The target was chloroplast translation initiation factor IF-1, a small protein that helps ribosomes begin protein synthesis. The site approached by the antibody Fv lay mostly on its β-strands and mixed hydrophobic patches with charged side chains.

Target sequence: MKMEKRQNMIELEGLVIEAHPAGFFRVLLDNKKTVLAYISGNIRQNSIRILVGDRVKIELHVCDLTKGRIIHRFRKS

Starting Fv: VH: QVQLQESGPGLVKPSQTLSLTCSFSGFSLSNSKNSVGWIRQPSGKGLEWLAHIYWKDIKVYNPSLKSRLTISKDTSKNQVSLKITSVTAADTAVYFCARQLNTYSDSDSWGQGTLVTVSS VL: DIQMTQSTSSLSASVGDRVTITCRASQSIGIFLNWYQQKPGKAVKLLIYWASNLQSGVPSRFSGSGSGTDYTLTISSLQQEDFATYFCQQTLDFPRTFGQGTKLEIK

A model of the two together, with the target as the first chain:
């Protein structure tokens, strides 16, 4: 309970429904909210390409749930 | 060749439900490339975005009208429909449907529009 | 909601003129901006996407610039077919919103 500040981030999953310039994407989260998300440095460094239709994991700050960071692309088979 | 065409009733009485259909060709809502939206324009006024529907039946509405709007699609018929309940004179407008390319988030193809007049 | 403002509702010009139409966003929208052309009885035509990218089939006399909150559409040498109403649109957030339009008329 002293570590509330260290847990100000949450992770949610969603579907990429639009692509935008500069590595931004609109993501429909599984809770049915949409957010604008940018790709994380790990995604960029590993040359992971995010496309419309991909499922992704989004990191959000609890103080601003309108923007997120794509931290993982799920493999689809 | 992408083409979209709106159809609607022309005249609707206040308090009734306005139903519009967008019939399109040259693309499909079966894949993640495309989505379709509805936009309206009252006479002599600007454009107002109403609703949007994606390939997985994902729907987004203008919050100012959300309680009155229903968007739906029939992928096999290449059609998207919009219903507006409890219409008033403020709903008199030309109604457009447009295809969005999801990779660019642009509305690159529009129908020619259909006029709907709400008159008591 | 993000408000888009086109401060000039009507603009008169002659064939051959250089014309600039402006659009301002109520908050920063980056390059998430499109320009459209509307003529009576015709389908609306996309001119510019992502603030400055020319849509395929649009003449090169059209160009867009800007980022942040202030954007311009420029027609370098006006042609007879360019007399129309021009709208900007932001695509950063829902609801999508448009400027009020700028009608370009023959002087």
């Amino acid at each position: 309970m002293k570590m509330e500040k260290r847990q100000n981030m949450i992770e949610l999953e969603g579907l990429v429904i639009e692509a935008h310039p500069a590595g931004f994407f609109r993501v429909l989260l599984d809770n049915k909210k949409t957010v604008l998300a940018y790709i994380s440095g790990n995604i960029r460094q590993n040359s992971i390409r995010i496309l419309v239709g991909d499922r992704v994991k989004i990191e959000l700050h609890v103080c601003d749930l309108t923007k997120g960071r794509i931290i993982h692309r799920f493999r689809k088979s | 060749q992408v083409q979209l065409q709106e159809s609607g009733p022309g005249l609707v009485k206040p308090s009734q439900t306005l139903s519009l259909t967008c019939s399109f060709s040259g693309f499909s809502l079966s894949n993640s490339k495309n989505s379709v939206g509805w936009i309206r324009q009252p006479s002599g006024k600007g454009l107002e975005w109403l609703a949007h529907i994606y390939w997985k039946d994902i729907k987004v509405y203008n919050p100012s009208l959300k309680s009155r709007l229903t968007i739906s699609k029939d992928t096999s018929k290449n059609q998207v429909s919009l219903k507006i309940t409890s219409v008033t004179a403020a709903d008199t407008a030309v109604y457009f449907c447009a295809r969005q390319l999801n990779t660019y988030s642009d509305s690159d193809s529009w129908g020619q529009g259909t006029l709907v007049t709400v008159s008591s | 909601d993000i408000q888009m403002t086109q401060s000039t509702s009507s603009l008169s010009a002659s064939v051959g003129d250089r014309v600039t139409i402006t659009c301002r966003a109520s908050q920063s929208i980056g390059i998430f901006l499109n320009w459209y052309q509307q003529k009576p009885g015709k389908a609306v035509k996309l001119l510019i996407y992502w603030a400055s990218n020319l849509q395929s089939g649009v003449p090169s006399r059209f160009s867009g610039s800007g980022s942040g909150t202030d954007y311009t559409l420029t027609i370098s040498s006006l042609q007879q077919e360019d007399f129309a109403t021009y709208f900007c649109q932001q695509t950063l957030d829902f609801p999508r919103t448009f400027g009020q339009g700028t009608k370009l008329e023959i002087k």

The site comprised target L15 through P21, F24, R26, L28, T34, L36 and G53 in strands, plus V52 in a loop. Antibody residues are marked HC (heavy chain) or LC (light chain) and numbered sequentially along each chain. All structures and outcomes here were predicted computationally, and none was tested by experiment. Each design was built on the best one so far, called the template.

## Design 1: HC S32I/W55M/Q100R and LC F32L

In the starting Fv, HC S32 touched target V52, HC W55 covered target L15, I17, V52 and G53, and HC Q100 hydrogen-bonded to target E18. LC F32 rested against target H20 and P21.

Together, the four mutations were predicted to be tolerated, and the template stayed unchanged. HC I32 and LC L32 kept the same partners, while HC M55 and HC R100 made no lasting contact. A flat result like this could mean either several harmless changes or gains and losses that cancelled.

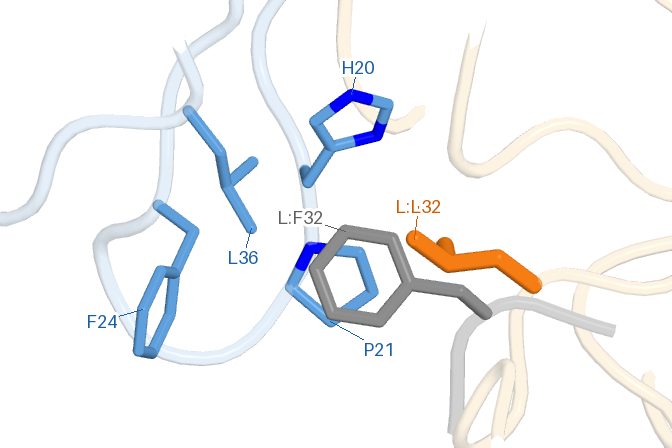
LC F32L beside target H20, P21, F24 and L36, with the old side chain gray, the new one orange and target residues blue. Each close-up shows one of several predicted models, with close polar atoms joined by dashes; the text goes by what most predictions agree on, which may be fewer bonds.

## Design 2: HC Y54R

HC Y54, in CDR-H2, lay against target I17 and E18 and hydrogen-bonded to the latter. Arginine was predicted to be severely damaging. The variant could not be placed reliably, so its contacts were unknown. A positive charge near glutamate looks attractive, but a flexible arginine probably could not replace a rigid ring that both packed and positioned a hydroxyl.

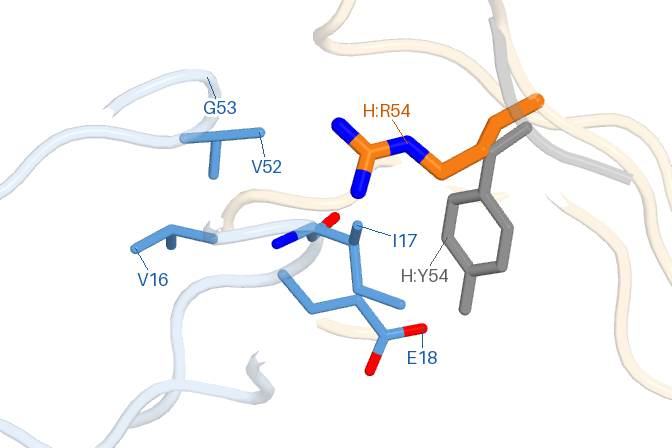
HC Y54R laid onto the template's pose, with target V16, I17, E18, V52 and G53.

## Design 3: LC F32L

The CDR-L1 phenylalanine against target H20 and P21 was now mutated alone. This design was predicted to bind much more tightly and became the template.

Leucine kept both contacts, and a close approach between the positive charges of LC R96 and target R26 disappeared. A nonaromatic side chain may have fitted this spot more comfortably. The comparison also suggested that the three HC mutations in design 1 had collectively offset this benefit.

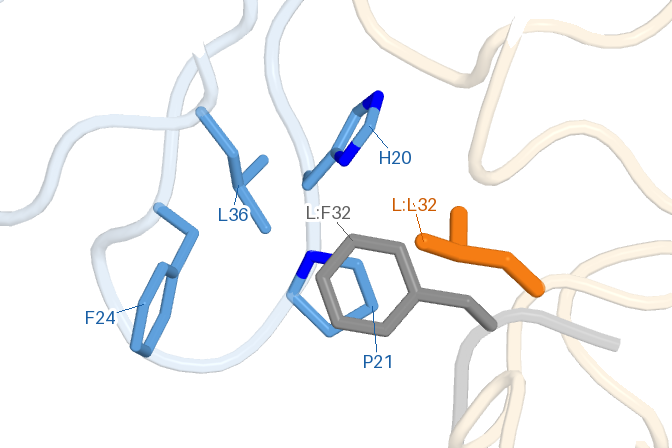
LC F32L with target H20, P21, F24 and L36.

## Design 4: HC S107L

HC S107, in CDR-H3, had no persistent contact with the target. Predicted binding hardly changed with leucine, and the mutation was not kept. The larger, hydrophobic side chain found no target partner either.

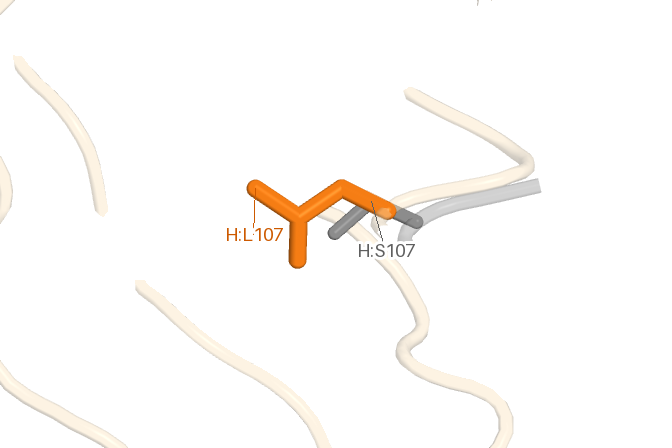
HC S107L, with no target residue near enough to draw.

## Design 5: HC Y54F/N102E/S105F and LC L92K

In the template, HC Y54 and HC S105 both hydrogen-bonded to target E18. HC N102 paired backbone to backbone with target A19 and touched target V52. LC L92 contacted target L36, and its backbone hydrogen-bonded to target R26.

The combination was predicted to bind far more weakly, and no dependable pose emerged. Removing two hydroxyl partners of target E18 while adding a negative charge nearby was a plausible cause, although no single mutation could be blamed.

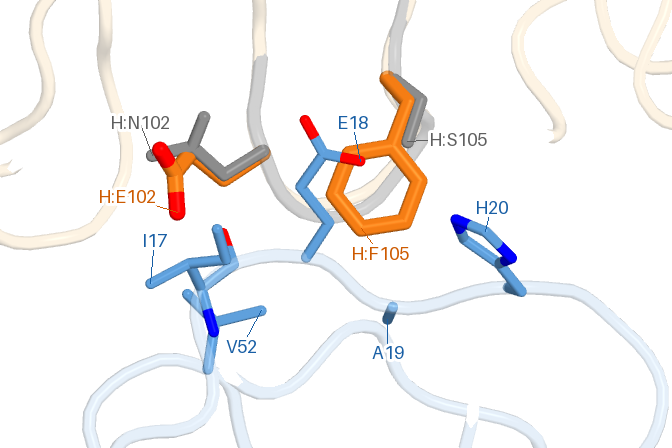
HC N102E/S105F overlaid on the template's pose, with target I17, E18, A19, H20 and V52.

## Design 6: HC W55L and LC W50V/F94Q/R96E

HC W55 covered the hydrophobic patch around target I17, LC W50 met target H20 and P21, and LC F94 lay against target R26. LC R96 formed a salt bridge with target E18.

Changing all four was predicted to be highly damaging and left the binding geometry uncertain. The loss of three aromatic surfaces, the reversed charge facing target E18, or both could have been responsible.

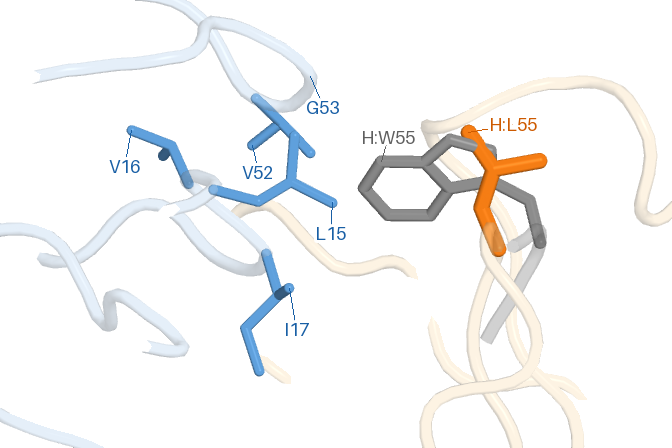
HC W55L placed on the template's pose, with target L15, V16, I17, V52 and G53.

## Design 7: HC N102A

HC N102 linked CDR-H3 to the backbone of target A19 and leaned on target V52. With alanine, the Fv was predicted to bind more weakly.

Both interactions survived. Elsewhere, HC Y54 stopped packing against target E18, while HC I58 picked up target L15 and I17. These contacts did not clearly explain the loss, though asparagine may have helped shape the loop.

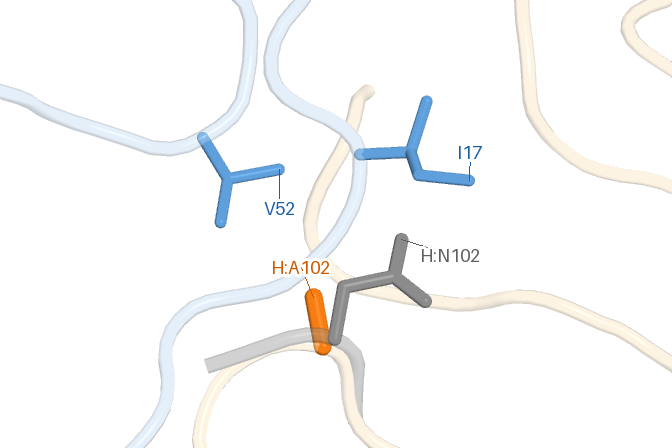
HC N102A with target I17 and V52.

## Design 8: LC R96Y

LC R96, in CDR-L3, supplied the salt bridge to target E18. Tyrosine was predicted to be damaging. It still reached the glutamate, hydrogen-bonding and packing against it, so a neutral partner apparently could not make up for the lost charge pair.

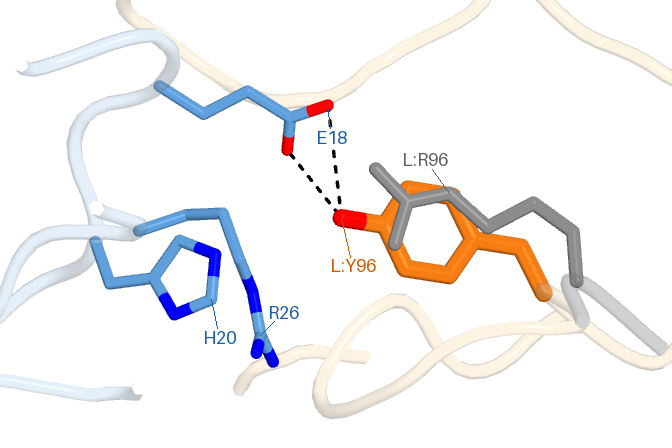
LC R96Y with target E18, H20 and R26.

## Design 9: HC W55Y

The CDR-H2 tryptophan spanned target L15, I17, V52 and G53. Its replacement was predicted to be tolerated, without displacing the template.

Tyrosine packed only against target G53 but also hydrogen-bonded to that residue's backbone, and HC N102 gained contact with target E18. These additions may have compensated for the reduced hydrophobic coverage.

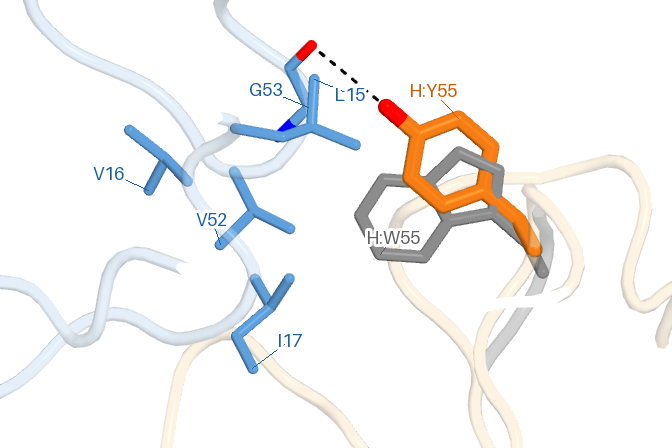
HC W55Y with target L15, V16, I17, V52 and G53.

## Design 10: HC N102I

Here the asparagine that engaged target A19 and V52 became a β-branched hydrophobic residue. Much weaker binding was predicted.

Isoleucine still touched target V52, and HC I58 gained target L15, but the backbone hydrogen bond to target A19 was gone. Branching close to the main chain may have disturbed that pairing, which would fit the milder penalty for alanine, where the bond survived.

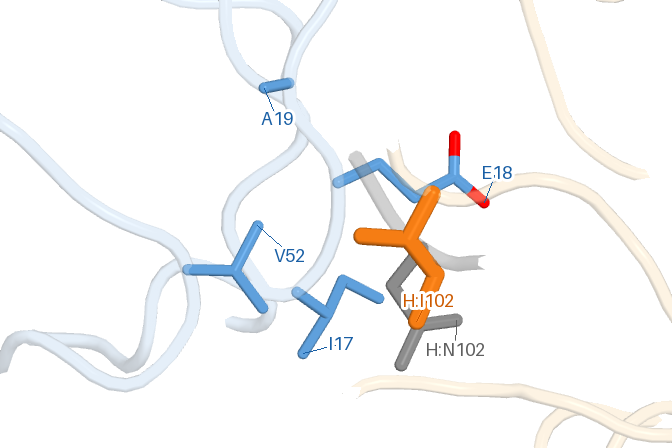
HC N102I with target I17, E18, A19 and V52.

## Design 11: HC D106I and LC G30M/I31N/L32M

Neither HC D106 nor LC G30 had a stable target contact. LC I31 touched target P21, and LC L32 touched target H20 and P21. The set was predicted to be advantageous and was carried forward as the template.

Both methionines reached target F24, with LC M32 also retaining target H20. LC N31 and HC I106 had no consistent partner. Long, flexible methionines pack well against aromatic rings, so coverage of target F24 was a likely contributor, but none of these mutations was tested alone.

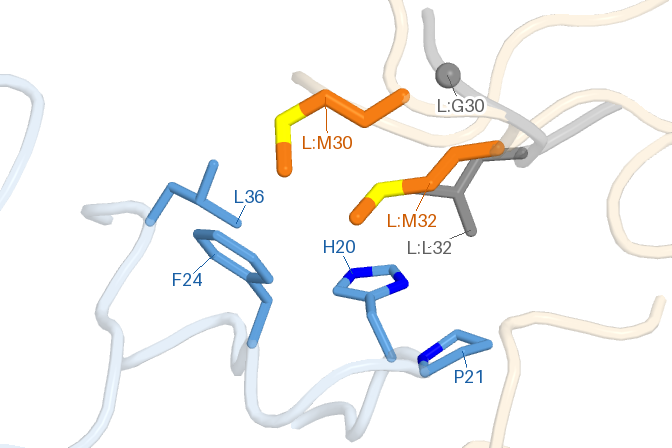
LC G30M/L32M with target H20, P21, F24 and L36.

## Design 12: HC Y54V

HC Y54 still packed against target I17 and E18 and hydrogen-bonded to the glutamate. Valine was predicted to be very damaging. It made no sustained target contact, and HC S32 also lost its packing and hydrogen bond with target V52. Valine was presumably too short to fill the space, and it had no hydroxyl to offer.

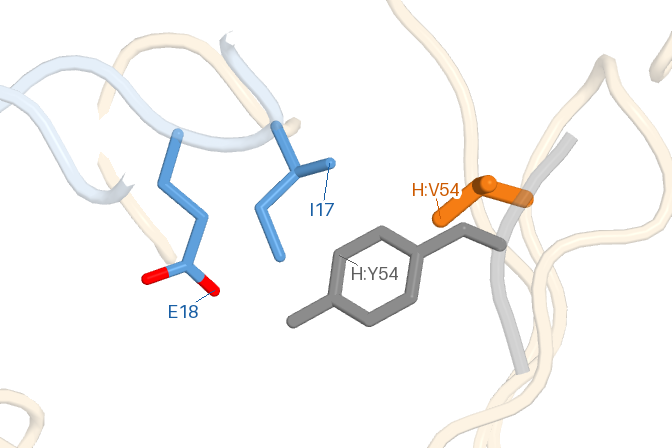
HC Y54V with target I17 and E18.

## Design 13: HC S107L

HC S107, still without a steady target partner, was changed to leucine on the newer template. This time the design was predicted to bind more tightly, and it became the template.

Leucine again made no lasting contact. However, HC S105 gained a hydrogen bond to target H20, while HC S32 lost its interactions with target V52. The benefit was probably indirect, perhaps through CDR-H3 conformation, and seemed to depend on the mutations from design 11.

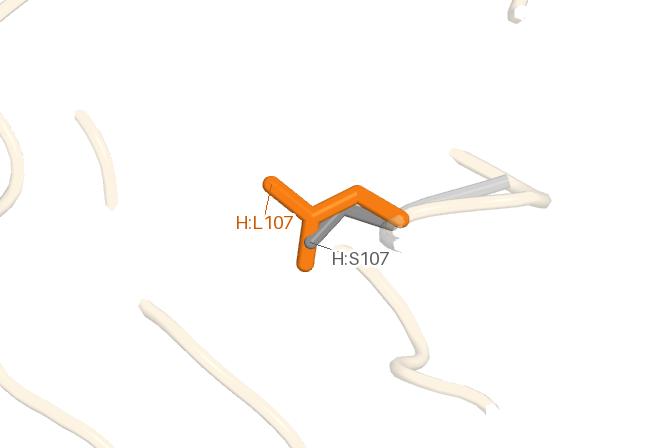
HC S107L, with no target residue within drawing range.

## Design 14: HC Y54R

The tyrosine contacting target I17 and E18 was again replaced by arginine, now on the updated template. Once more, the variant was predicted to bind far more weakly.

Arginine packed against both residues and even formed a salt bridge with target E18. Meanwhile, HC S105 traded its hydrogen bonds to target A19 and H20 for one to target E18. The new charge pair apparently did not repay the loss of the ring and the rearranged network.

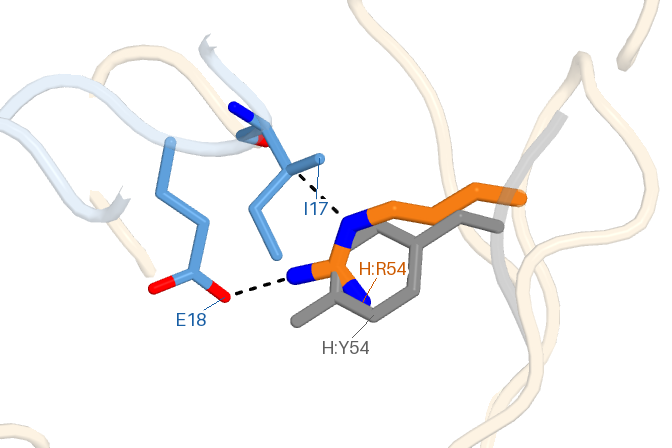
HC Y54R with target I17 and E18.

## Design 15: HC T103D

HC T103, in CDR-H3, only grazed target A19 and V52. Aspartate was predicted to be tolerated, and the template was retained. The contact remained marginal, which probably explained the indifference to charge. HC S32 regained its interactions with target V52 without evident benefit.

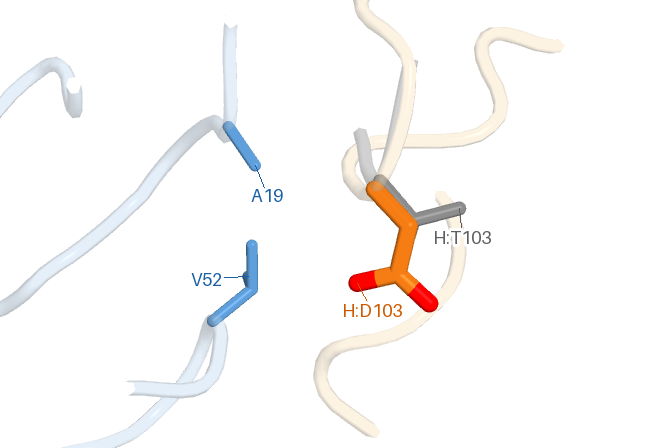
HC T103D with target A19 and V52.

## The final design and what the target wanted

Design 13 was the best overall and was predicted to bind much more tightly than the starting Fv, with a confidently modelled interface. It carried HC D106I/S107L and LC G30M/I31N/F32M, the last reached by way of leucine.

Final Fv: VH: QVQLQESGPGLVKPSQTLSLTCSFSGFSLSNSKNSVGWIRQPSGKGLEWLAHIYWKDIKVYNPSLKSRLTISKDTSKNQVSLKITSVTAADTAVYFCARQLNTYSILDSWGQGTLVTVSS VL: DIQMTQSTSSLSASVGDRVTITCRASQSIMNMLNWYQQKPGKAVKLLIYWASNLQSGVPSRFSGSGSGTDYTLTISSLQQEDFATYFCQQTLDFPRTFGQGTKLEIK

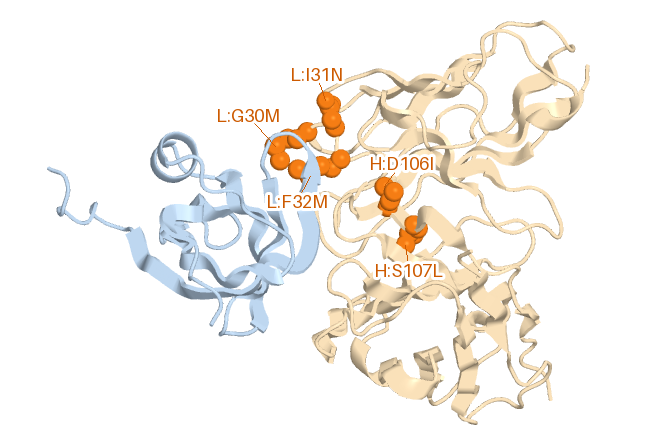
The final complex, with the target pale blue, the binder pale orange and side chains that differ from the start as orange spheres.

The predictions favored a polar core around target E18, with tyrosine at HC 54, a positive arginine at LC 96 and a hydrogen bond from HC Q100. Beside it, asparagine was preferred at HC 102, whose backbone paired with target A19, while HC S105 hydrogen-bonded to target A19 and H20.

Around that core, they favored an aromatic residue at HC 55, either tryptophan or tyrosine, and leucine over phenylalanine at LC 32. The best combination placed methionines at LC 30 and 32 against target F24, and in that background it benefited from leucine at HC 107. LC W50 covered target H20 and P21, HC I58 met target L28, and LC L92, D93 and F94 held target R26, although none of these was mutated alone.

The changes to avoid, according to the predictions, were arginine or valine at HC 54, alanine and especially isoleucine at HC 102, and removal of the positive charge at LC 96.